Fitting a minibinder to a helical face of a tetratricopeptide repeat protein

The site on this tetratricopeptide repeat protein from Parvularcula is a mostly helical surface where leucines, valines and alanines sit among charged side chains. A binder has to cover the nonpolar parts without stranding those charges away from water. Ours is a 92-residue minibinder that faces the site with its strands and loops.

Target sequence: MPILLFSAVQAADLQPYGREVCSVETGPEVGVGILCERALVALEAREVSVARELSETASKLAPSHPGVWIVRAKVARSVRQLDEARKHFEKAASLEPDNPAILIAAGDFEAEEGNVRGAAGLYERAAVIDPSYPGLAARLEALGDDVKPNEI

Starting binder: MSKFLAKEGVDVLVIQVSKDGEVVSSLEVPIEKFEERLRELKKQIEESGYEVDDIKEIYVFFFDQNDNFKFEKKILNEEELKEMKEYLKSLN

Predicted complex (target, then binder):
């Protein structure tokens, strides 16, 4: 139990923030949502060139769809273009500033890059919007375990 | 189904129609449901307050059924756009 428990929490915190950021439209952008979802699947499979082309195309066709900017951010991160990744997360958040999923996705990016304070700020903004959002409390708790001098 | 949309090894399309750079409608089109989905596309265009003839651009994405990482994008040229518009207008 002990070893797998820590691994499970870490893995859950690092999973892509779901295809739900792509999903969703009941309207004219359903097809763009599908491009977005396929871009995310390609990225998960390490097909970065495919993910980049699909997500860039999707963002040109529907620049107001926040999910396409989340996927573009994840693609930029995968090739270590961290400033560009951050800009894309900011674009997504500007499109839906009250969407906790977007703030959490940006927080996960900052946490993965070691920016603990940036991640905490983003998670806290999400908690103001929806304190019961699934997995948010676990993320805040994980960051709240400040670095103690551990046995090295 | 129009010949310019038939591609070997493709089982699904994503078709998006736009006016003045804005998406009017888009949807997934399984090849086996082509006519049904195009009828829905026409309906969505009309429900958005447009007529088929208002559409200025149509994008088609061809997804390979055997390789999820291969796709082709096509922007319909003027002749293909006209043919697609006539097809959409013919549906009811």
């Amino acid at each position: 139990m002990p070893i797998l428990l820590f691994s499970a929490v870490q893995a859950a915190d690092l999973q892509p923030y779901g295809r739900e950021v792509c999903s969703v439209e009941t309207g004219p952008e359903v097809g763009v949502g599908i491009l977005c979802e396929r871009a995310l699947v390609a990225l998960e499979a390490r097909e970065v060139s495919v993910a980049r082309e699909l997500s860039e195309t999707a963002s040109k066709l529907a620049p107001s769809h926040p999910g396409v900017w989340i996927v573009r951010a994840k693609v930029a991160r995968s090739v270590r273009q961290l400033d560009e990744a951050r800009k894309h997360f900011e674009k997504a958040a500007s499109l839906e500033p009250d969407n906790p999923a977007i703030l959490i996705a940006a927080g996960d990016f900052e946490a993965e890059e070691g920016n603990v304070r940036g991640a905490a700020g983003l998670y806290e903004r999400a908690a103001v919007i929806d304190p019961s959002y699934p997995g948010l409390a676990a993320r805040l708790e994980a960051l709240g375990d400040d670095v103690k001098p551990n046995e090295i | 189904m129009s010949k310019f949309l038939a591609k070997e090894g493709v089982d699904v399309l994503v078709i998006q129609v736009s006016k003045d750079g804005e998406v009017v409608s888009s949807l997934e089109v399984p090849i086996e449901k082509f006519e049904e989905r195009l009828r829905e596309l026409k309906k969505q265009i009309e429900e958005s307050g447009y007529e088929v003839d208002d559409i200025k651009e149509i994008y088609v994405f061809f997804f390979d059924q055997n390789d999820n990482f291969k796709f082709e994008k096509k922007i319909l040229n003027e002749e293909e756009l006209k043919e697609m518009k006539e097809y959409l207008k013919s549906l009811n």

Every structure and outcome here is computed, and none has experimental backing. Each mutant is compared with the running best, which begins as the starting binder.

Does F63S improve the predicted affinity? Result: No, it drops. The binder's Phe63, on the third strand, rests against the target's Leu35, Arg38 and Leu54. Serine is small and polar, probably a poor cover for that patch, and the mutant cannot be placed reliably on the target.

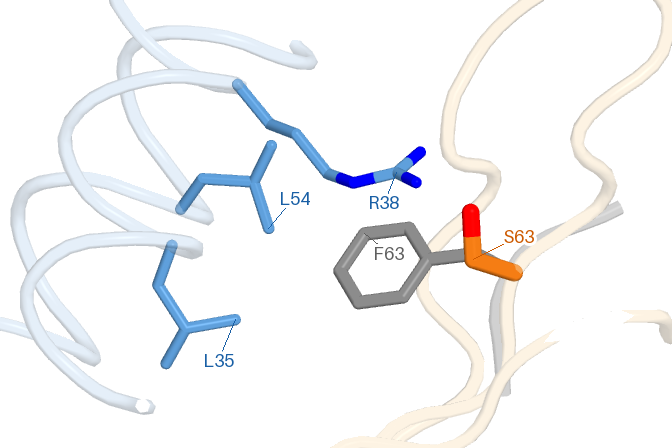
F63S laid onto the earlier pose, with the old side chain gray, the new one orange and the target's Leu35, Arg38 and Leu54 blue. Only one of the repeated predictions is pictured each time, with dashes for its possible hydrogen bonds; the discussion ignores those that don't recur across predictions.

Would S26N make a stronger or a weaker candidate? Result: Weaker, the prediction says. Ser26, on the binder's second strand, hydrogen bonds to the backbone of the target's Pro28 and Gly31. Asparagine may be too long for such a close approach, though the mutant's pose is too uncertain to tell.

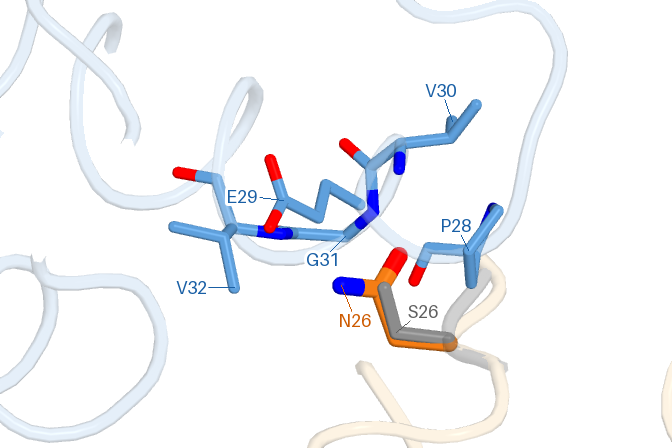
S26N laid onto the earlier pose, beside target residues Pro28 through Val32.

What is the verdict on F69Y? Result: Neutral, as modelled. Phe69 reaches from a binder loop to the target's Val41, Ala42, Ala45 and Glu47. Tyrosine keeps the ring and adds a hydroxyl, which may explain the tie, but no dependable pose emerges. Phenylalanine stays.

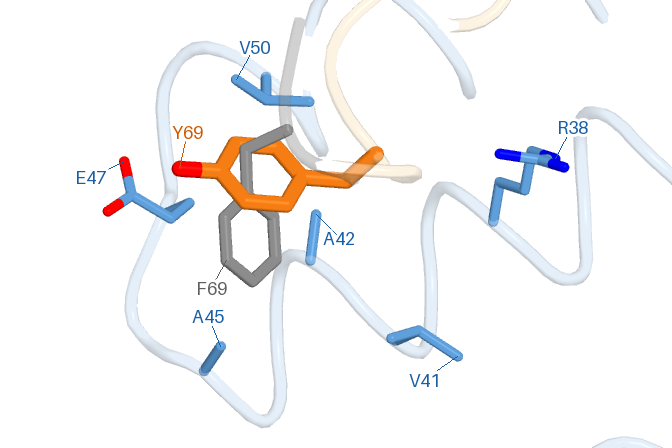
F69Y laid onto the earlier pose, near the target's Val41, Ala42, Ala45 and Glu47.

If the running best acquires F63Q, which way does predicted binding move? Result: Downward. Glutamine has more reach than serine, but it offers a polar amide where the ring met the target's Leu35, Arg38 and Leu54, a likely mismatch. Again the pose is uncertain.

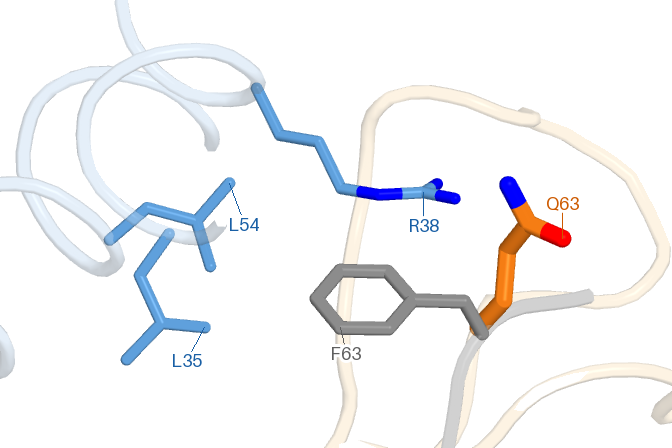
F63Q laid onto the earlier pose, with the target's Leu35, Arg38 and Leu54.

What is the predicted effect of N68P on binding? Result: Improvement. This binder loop position only grazes the target's Arg38, before and after, but neighboring Phe69 gains a contact with the target's Val50. Proline restricts the backbone and may hold the loop in a useful shape. N68P joins the running best.

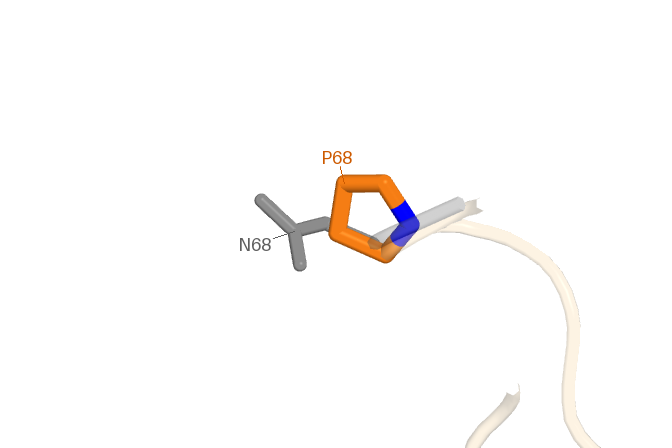
N68P in close-up, with no target residue near enough to be drawn.

Is the V14M mutant expected to bind more tightly than the running best? Result: No, far less tightly. Val14, on the binder's first strand, sits against the target's Gly31, Ile34 and Leu35. Methionine is also nonpolar, but it is longer and lacks the branching that suits a strand. It may not fit here, and the model finds no convincing placement for the mutant.

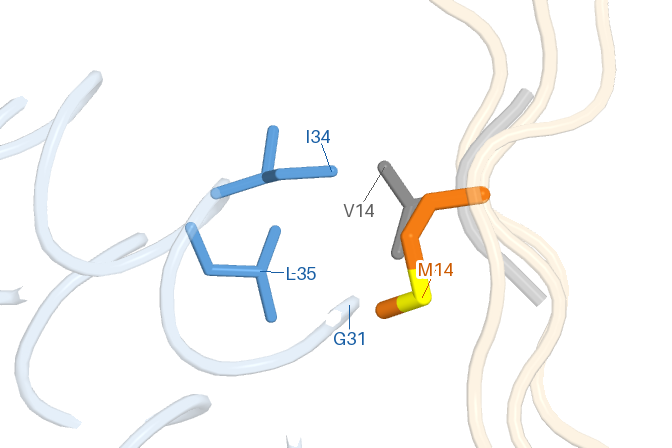
V14M beside the target's Gly31, Ile34 and Leu35.

Does K73Q raise the computed affinity? Result: No, it holds about steady. Lys73, on the binder's fourth strand, forms a salt bridge with the target's Glu53 and a hydrogen bond with Thr57. Glutamine only brushes both. Water competes well for such polar groups, which could be why the loss costs so little. The running best keeps its lysine.

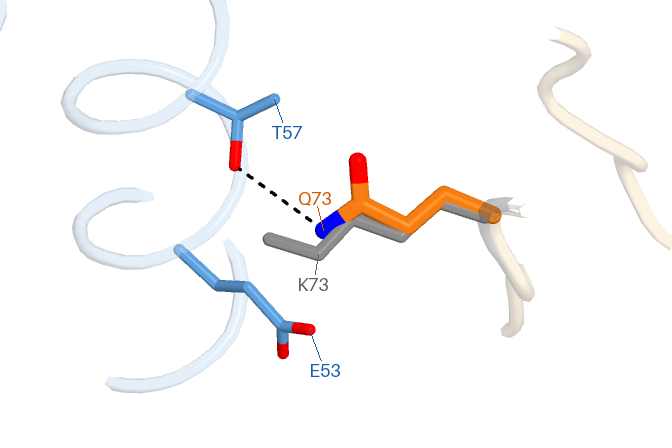
K73Q with the target's Glu53 and Thr57.

Would F63A be a stronger or a weaker candidate? Result: Much weaker, by prediction. Alanine is nonpolar, but a lone methyl group can hardly span the target's Leu35, Arg38 and Leu54 as the ring does. The pose is unreliable, and the outcome suggests that polarity is not the only concern here.

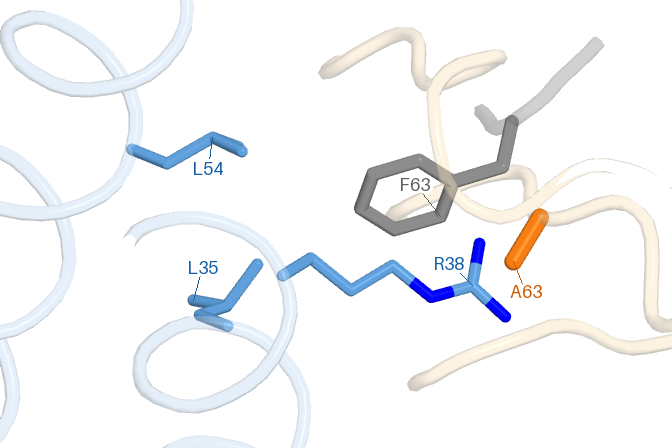
F63A with the target's Leu35, Arg38 and Leu54.

And the verdict on F63M? Result: Strongly detrimental in the model. Methionine brings nonpolar bulk to the same patch, yet the binder has no well-defined position on the target. A flexible chain seems a poor substitute for a flat, rigid ring.

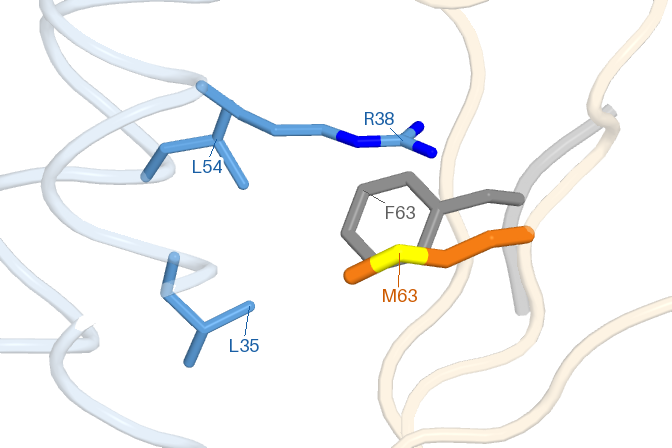
F63M facing the target's Leu35, Arg38 and Leu54.

Where would F69L send predicted binding? Result: Downward. Leucine keeps the contacts with the target's Val41, Ala42 and Ala45 but loses Glu47 and Val50, presumably for lack of reach. Elsewhere, the binder's Val23 gains a backbone hydrogen bond to the target's Leu61, while the binder's Val14, Val23 and Phe61 lose touch with the target's Leu35, Pro28 and Leu61, respectively.

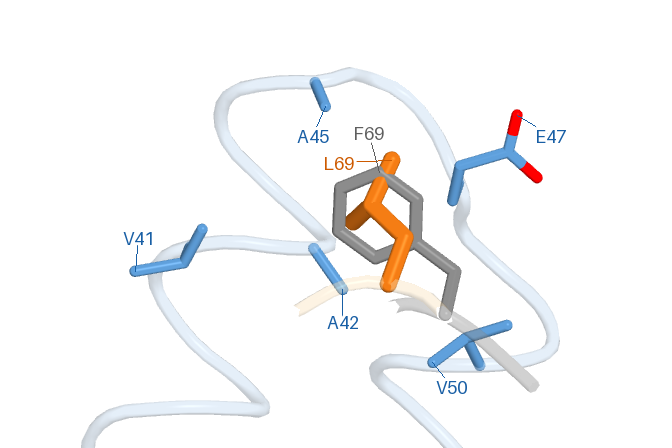
F69L among the target's Val41, Ala42, Ala45, Glu47 and Val50.

How would you sum up the predicted effect of E28L? Result: Improvement, and a large one. The binder's Glu28, on the second strand, lies against the target's Ile34. Leucine removes a charge from beside that nonpolar side chain, yet only skims it, so direct contact does not explain the gain.

The binder's first strand also settles differently. Leu13 now meets the target's Gly31 and Leu35, and Ile15 meets its Val32, while Val14 lets go of Gly31 and Leu35, and Gln16 of the target's Leu61. This rearrangement may be part of the benefit. E28L is carried forward alongside N68P.

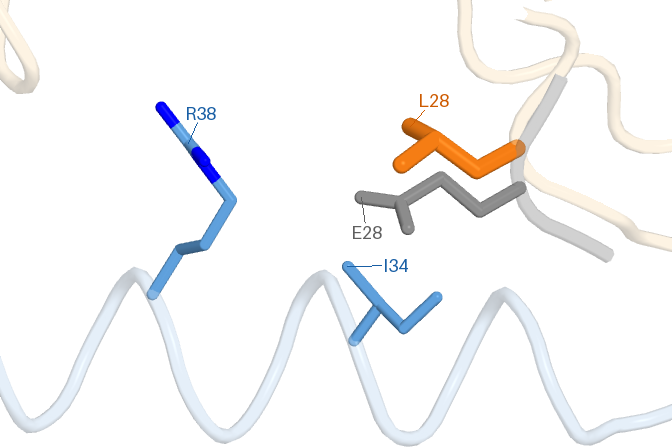
E28L near the target's Ile34 and Arg38.

Does the D11N mutant bind more tightly in the model? Result: Yes, more tightly. Neither aspartate nor asparagine makes a lasting target contact from this spot on the binder's first strand. Elsewhere, the binder's Leu28 settles onto the target's Ile34, its Ile15 replaces Leu13 against the target's Gly31, and its Ile15 and Val23 leave the target's Val32. Shedding a negative charge might help near an acidic target, but the effect appears indirect. D11N is added to the running best.

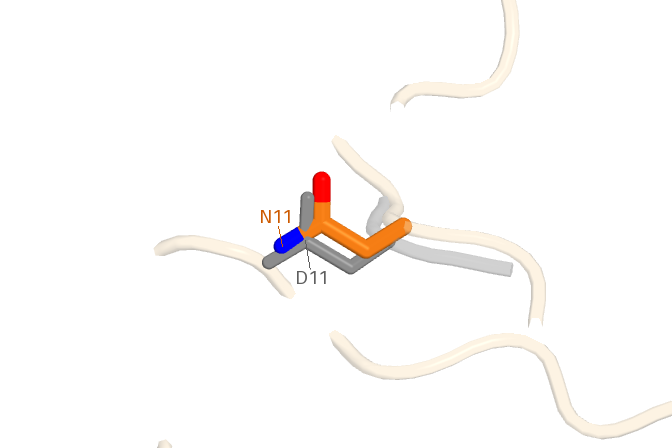
D11N in close-up, with no target residue close enough to be drawn.

Does F71L improve the predicted affinity? Result: No, it drops sharply. Phe71, on the binder's fourth strand, covers the target's Val50, Glu53 and Leu54. Leucine retains Val50 and Leu54 but loses Glu53. A backbone hydrogen bond that the binder's Pro68 makes to the target's Arg38 in the running best also disappears. The broad ring may help seat the adjoining loop.

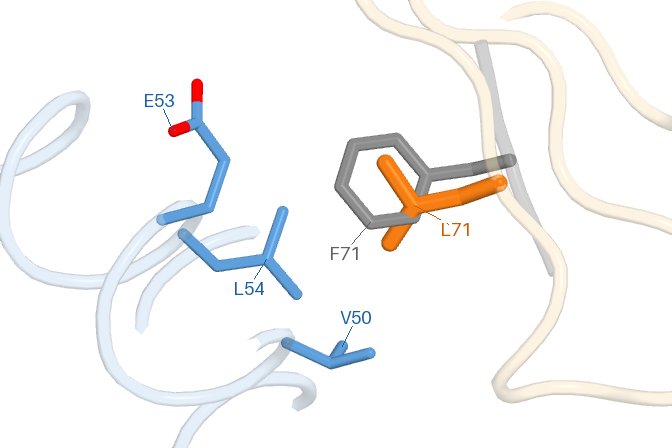
F71L with the target's Val50, Glu53 and Leu54.

Would F63E give a stronger or a weaker candidate? Result: Far weaker, the model suggests. In the running best, the binder's Phe63 now lies against only the target's Arg38. Glutamate could in principle pair with that arginine, but no trustworthy pose appears. An aromatic face may suit this partner better than an opposite charge does.

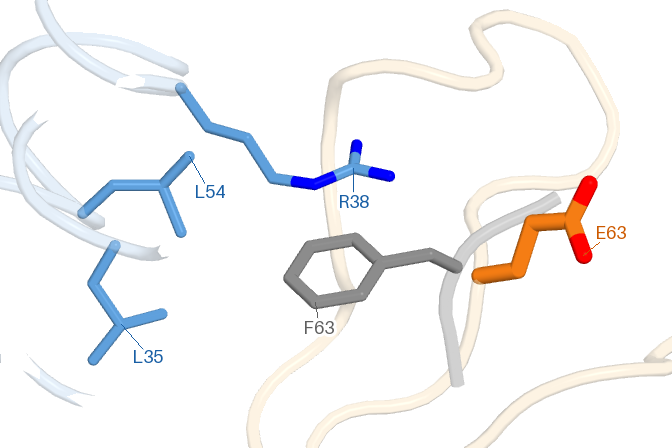
F63E laid onto the earlier pose, with the target's Leu35, Arg38 and Leu54.

What is the verdict on F63L? Result: Strongly detrimental, as computed. Leucine is bulky and nonpolar, but it cannot offer the target's Arg38 a flat ring, and the pose is again unresolved. Every replacement tried here loses ground, which points to the ring's shape or aromatic character.

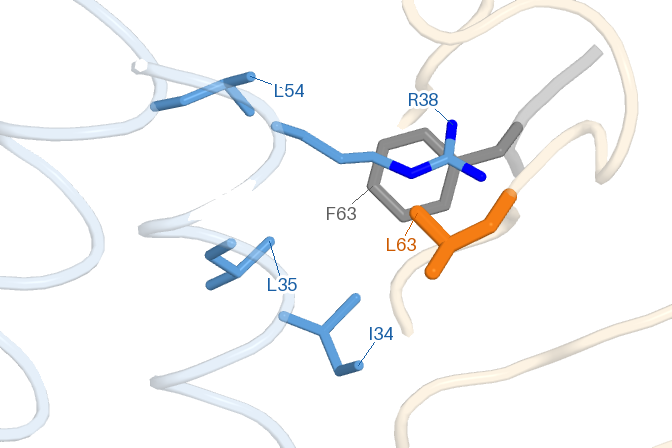
F63L near the target's Ile34, Leu35, Arg38 and Leu54.

If the running best acquires V24P, which way does predicted binding go? Result: Steeply downward. Val24, on the binder's second strand, grazes the target's Pro28. Proline grazes Pro28 and Glu29, and the whole binder shifts, perhaps because proline lacks the backbone NH that strands use for pairing. The binder's Val14, Tyr59 and Phe63 gain contacts with the target's Leu61, Lys60 and Leu35, respectively. However, the binder's Leu13 and Ile15 both leave Leu35, and Ile15 also leaves the target's Gly31.

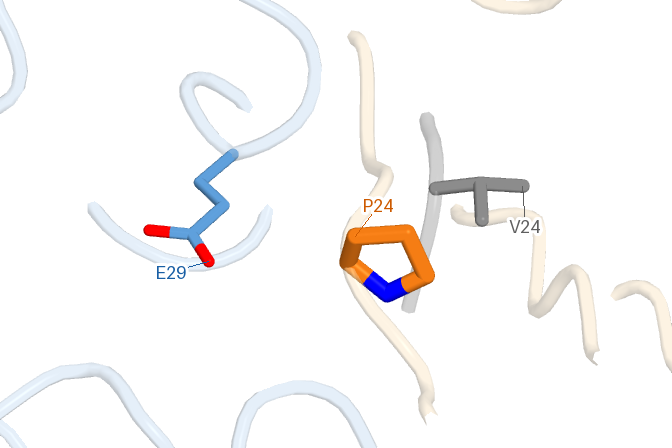
V24P beside the target's Glu29, with the old binder laid onto the new pose.

In brief, what is the predicted consequence of P68Y? Result: Decline, and a large one. Tyrosine keeps the backbone hydrogen bond to the target's Arg38 and adds side-chain contact with Arg38 and Val41. The binder's Ser26 also gains a backbone hydrogen bond to the target's Pro28. These contacts do not explain the drop. Since proline also outranks asparagine here, its restraint on the loop may matter more than extra contact.

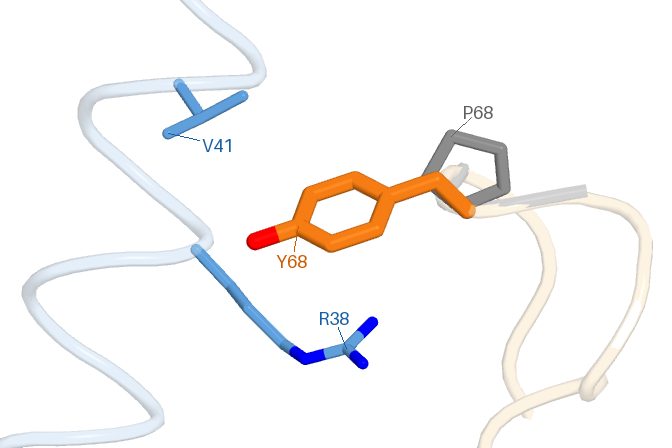
P68Y with the target's Arg38 and Val41.

The best design overall carries D11N/E28L/N68P. It is predicted to bind far better than the start, and its interface is modelled with confidence.

Final binder: MSKFLAKEGVNVLVIQVSKDGEVVSSLLVPIEKFEERLRELKKQIEESGYEVDDIKEIYVFFFDQNDPFKFEKKILNEEELKEMKEYLKSLN

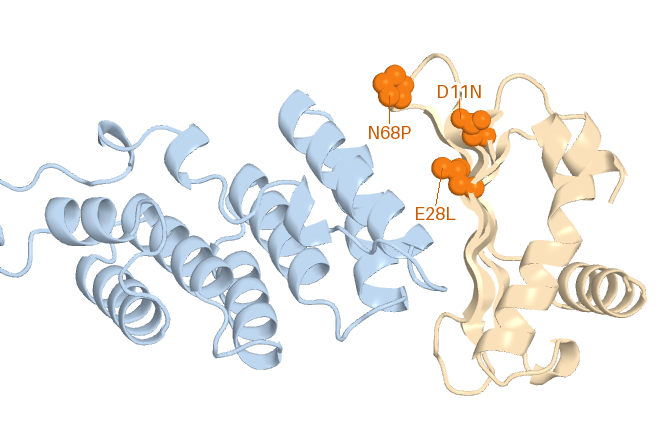
The whole final complex, with the target pale blue, the binder pale orange and the side chains that differ from the start as orange spheres.

For this target, the predictions favor aromatic rings on the binder: Phe63 against the target's Arg38, Phe71 over its Val50, Glu53 and Leu54, and Phe69 by its Val41, Ala42, Ala45 and Glu47. Tyrosine ties at position 69, though with an uncertain pose. The binder's Leu13, Ile15, Val23, Tyr59 and Phe61, never edited, extend the cover across the target's Leu35, Thr57 and Leu61.

Around that core, the predictions favor a binder with a small serine at position 26 to bond with the target's backbone, leucine at 28 beside the target's Ile34, neutral asparagine at 11 and proline in the loop at 68. The salt bridge from the binder's Lys73 looks optional. They count against trading the rings for nonaromatic side chains, even nonpolar ones, against the bulkier replacements tried at binder positions 14, 26 and 68, and against proline in the strand at 24.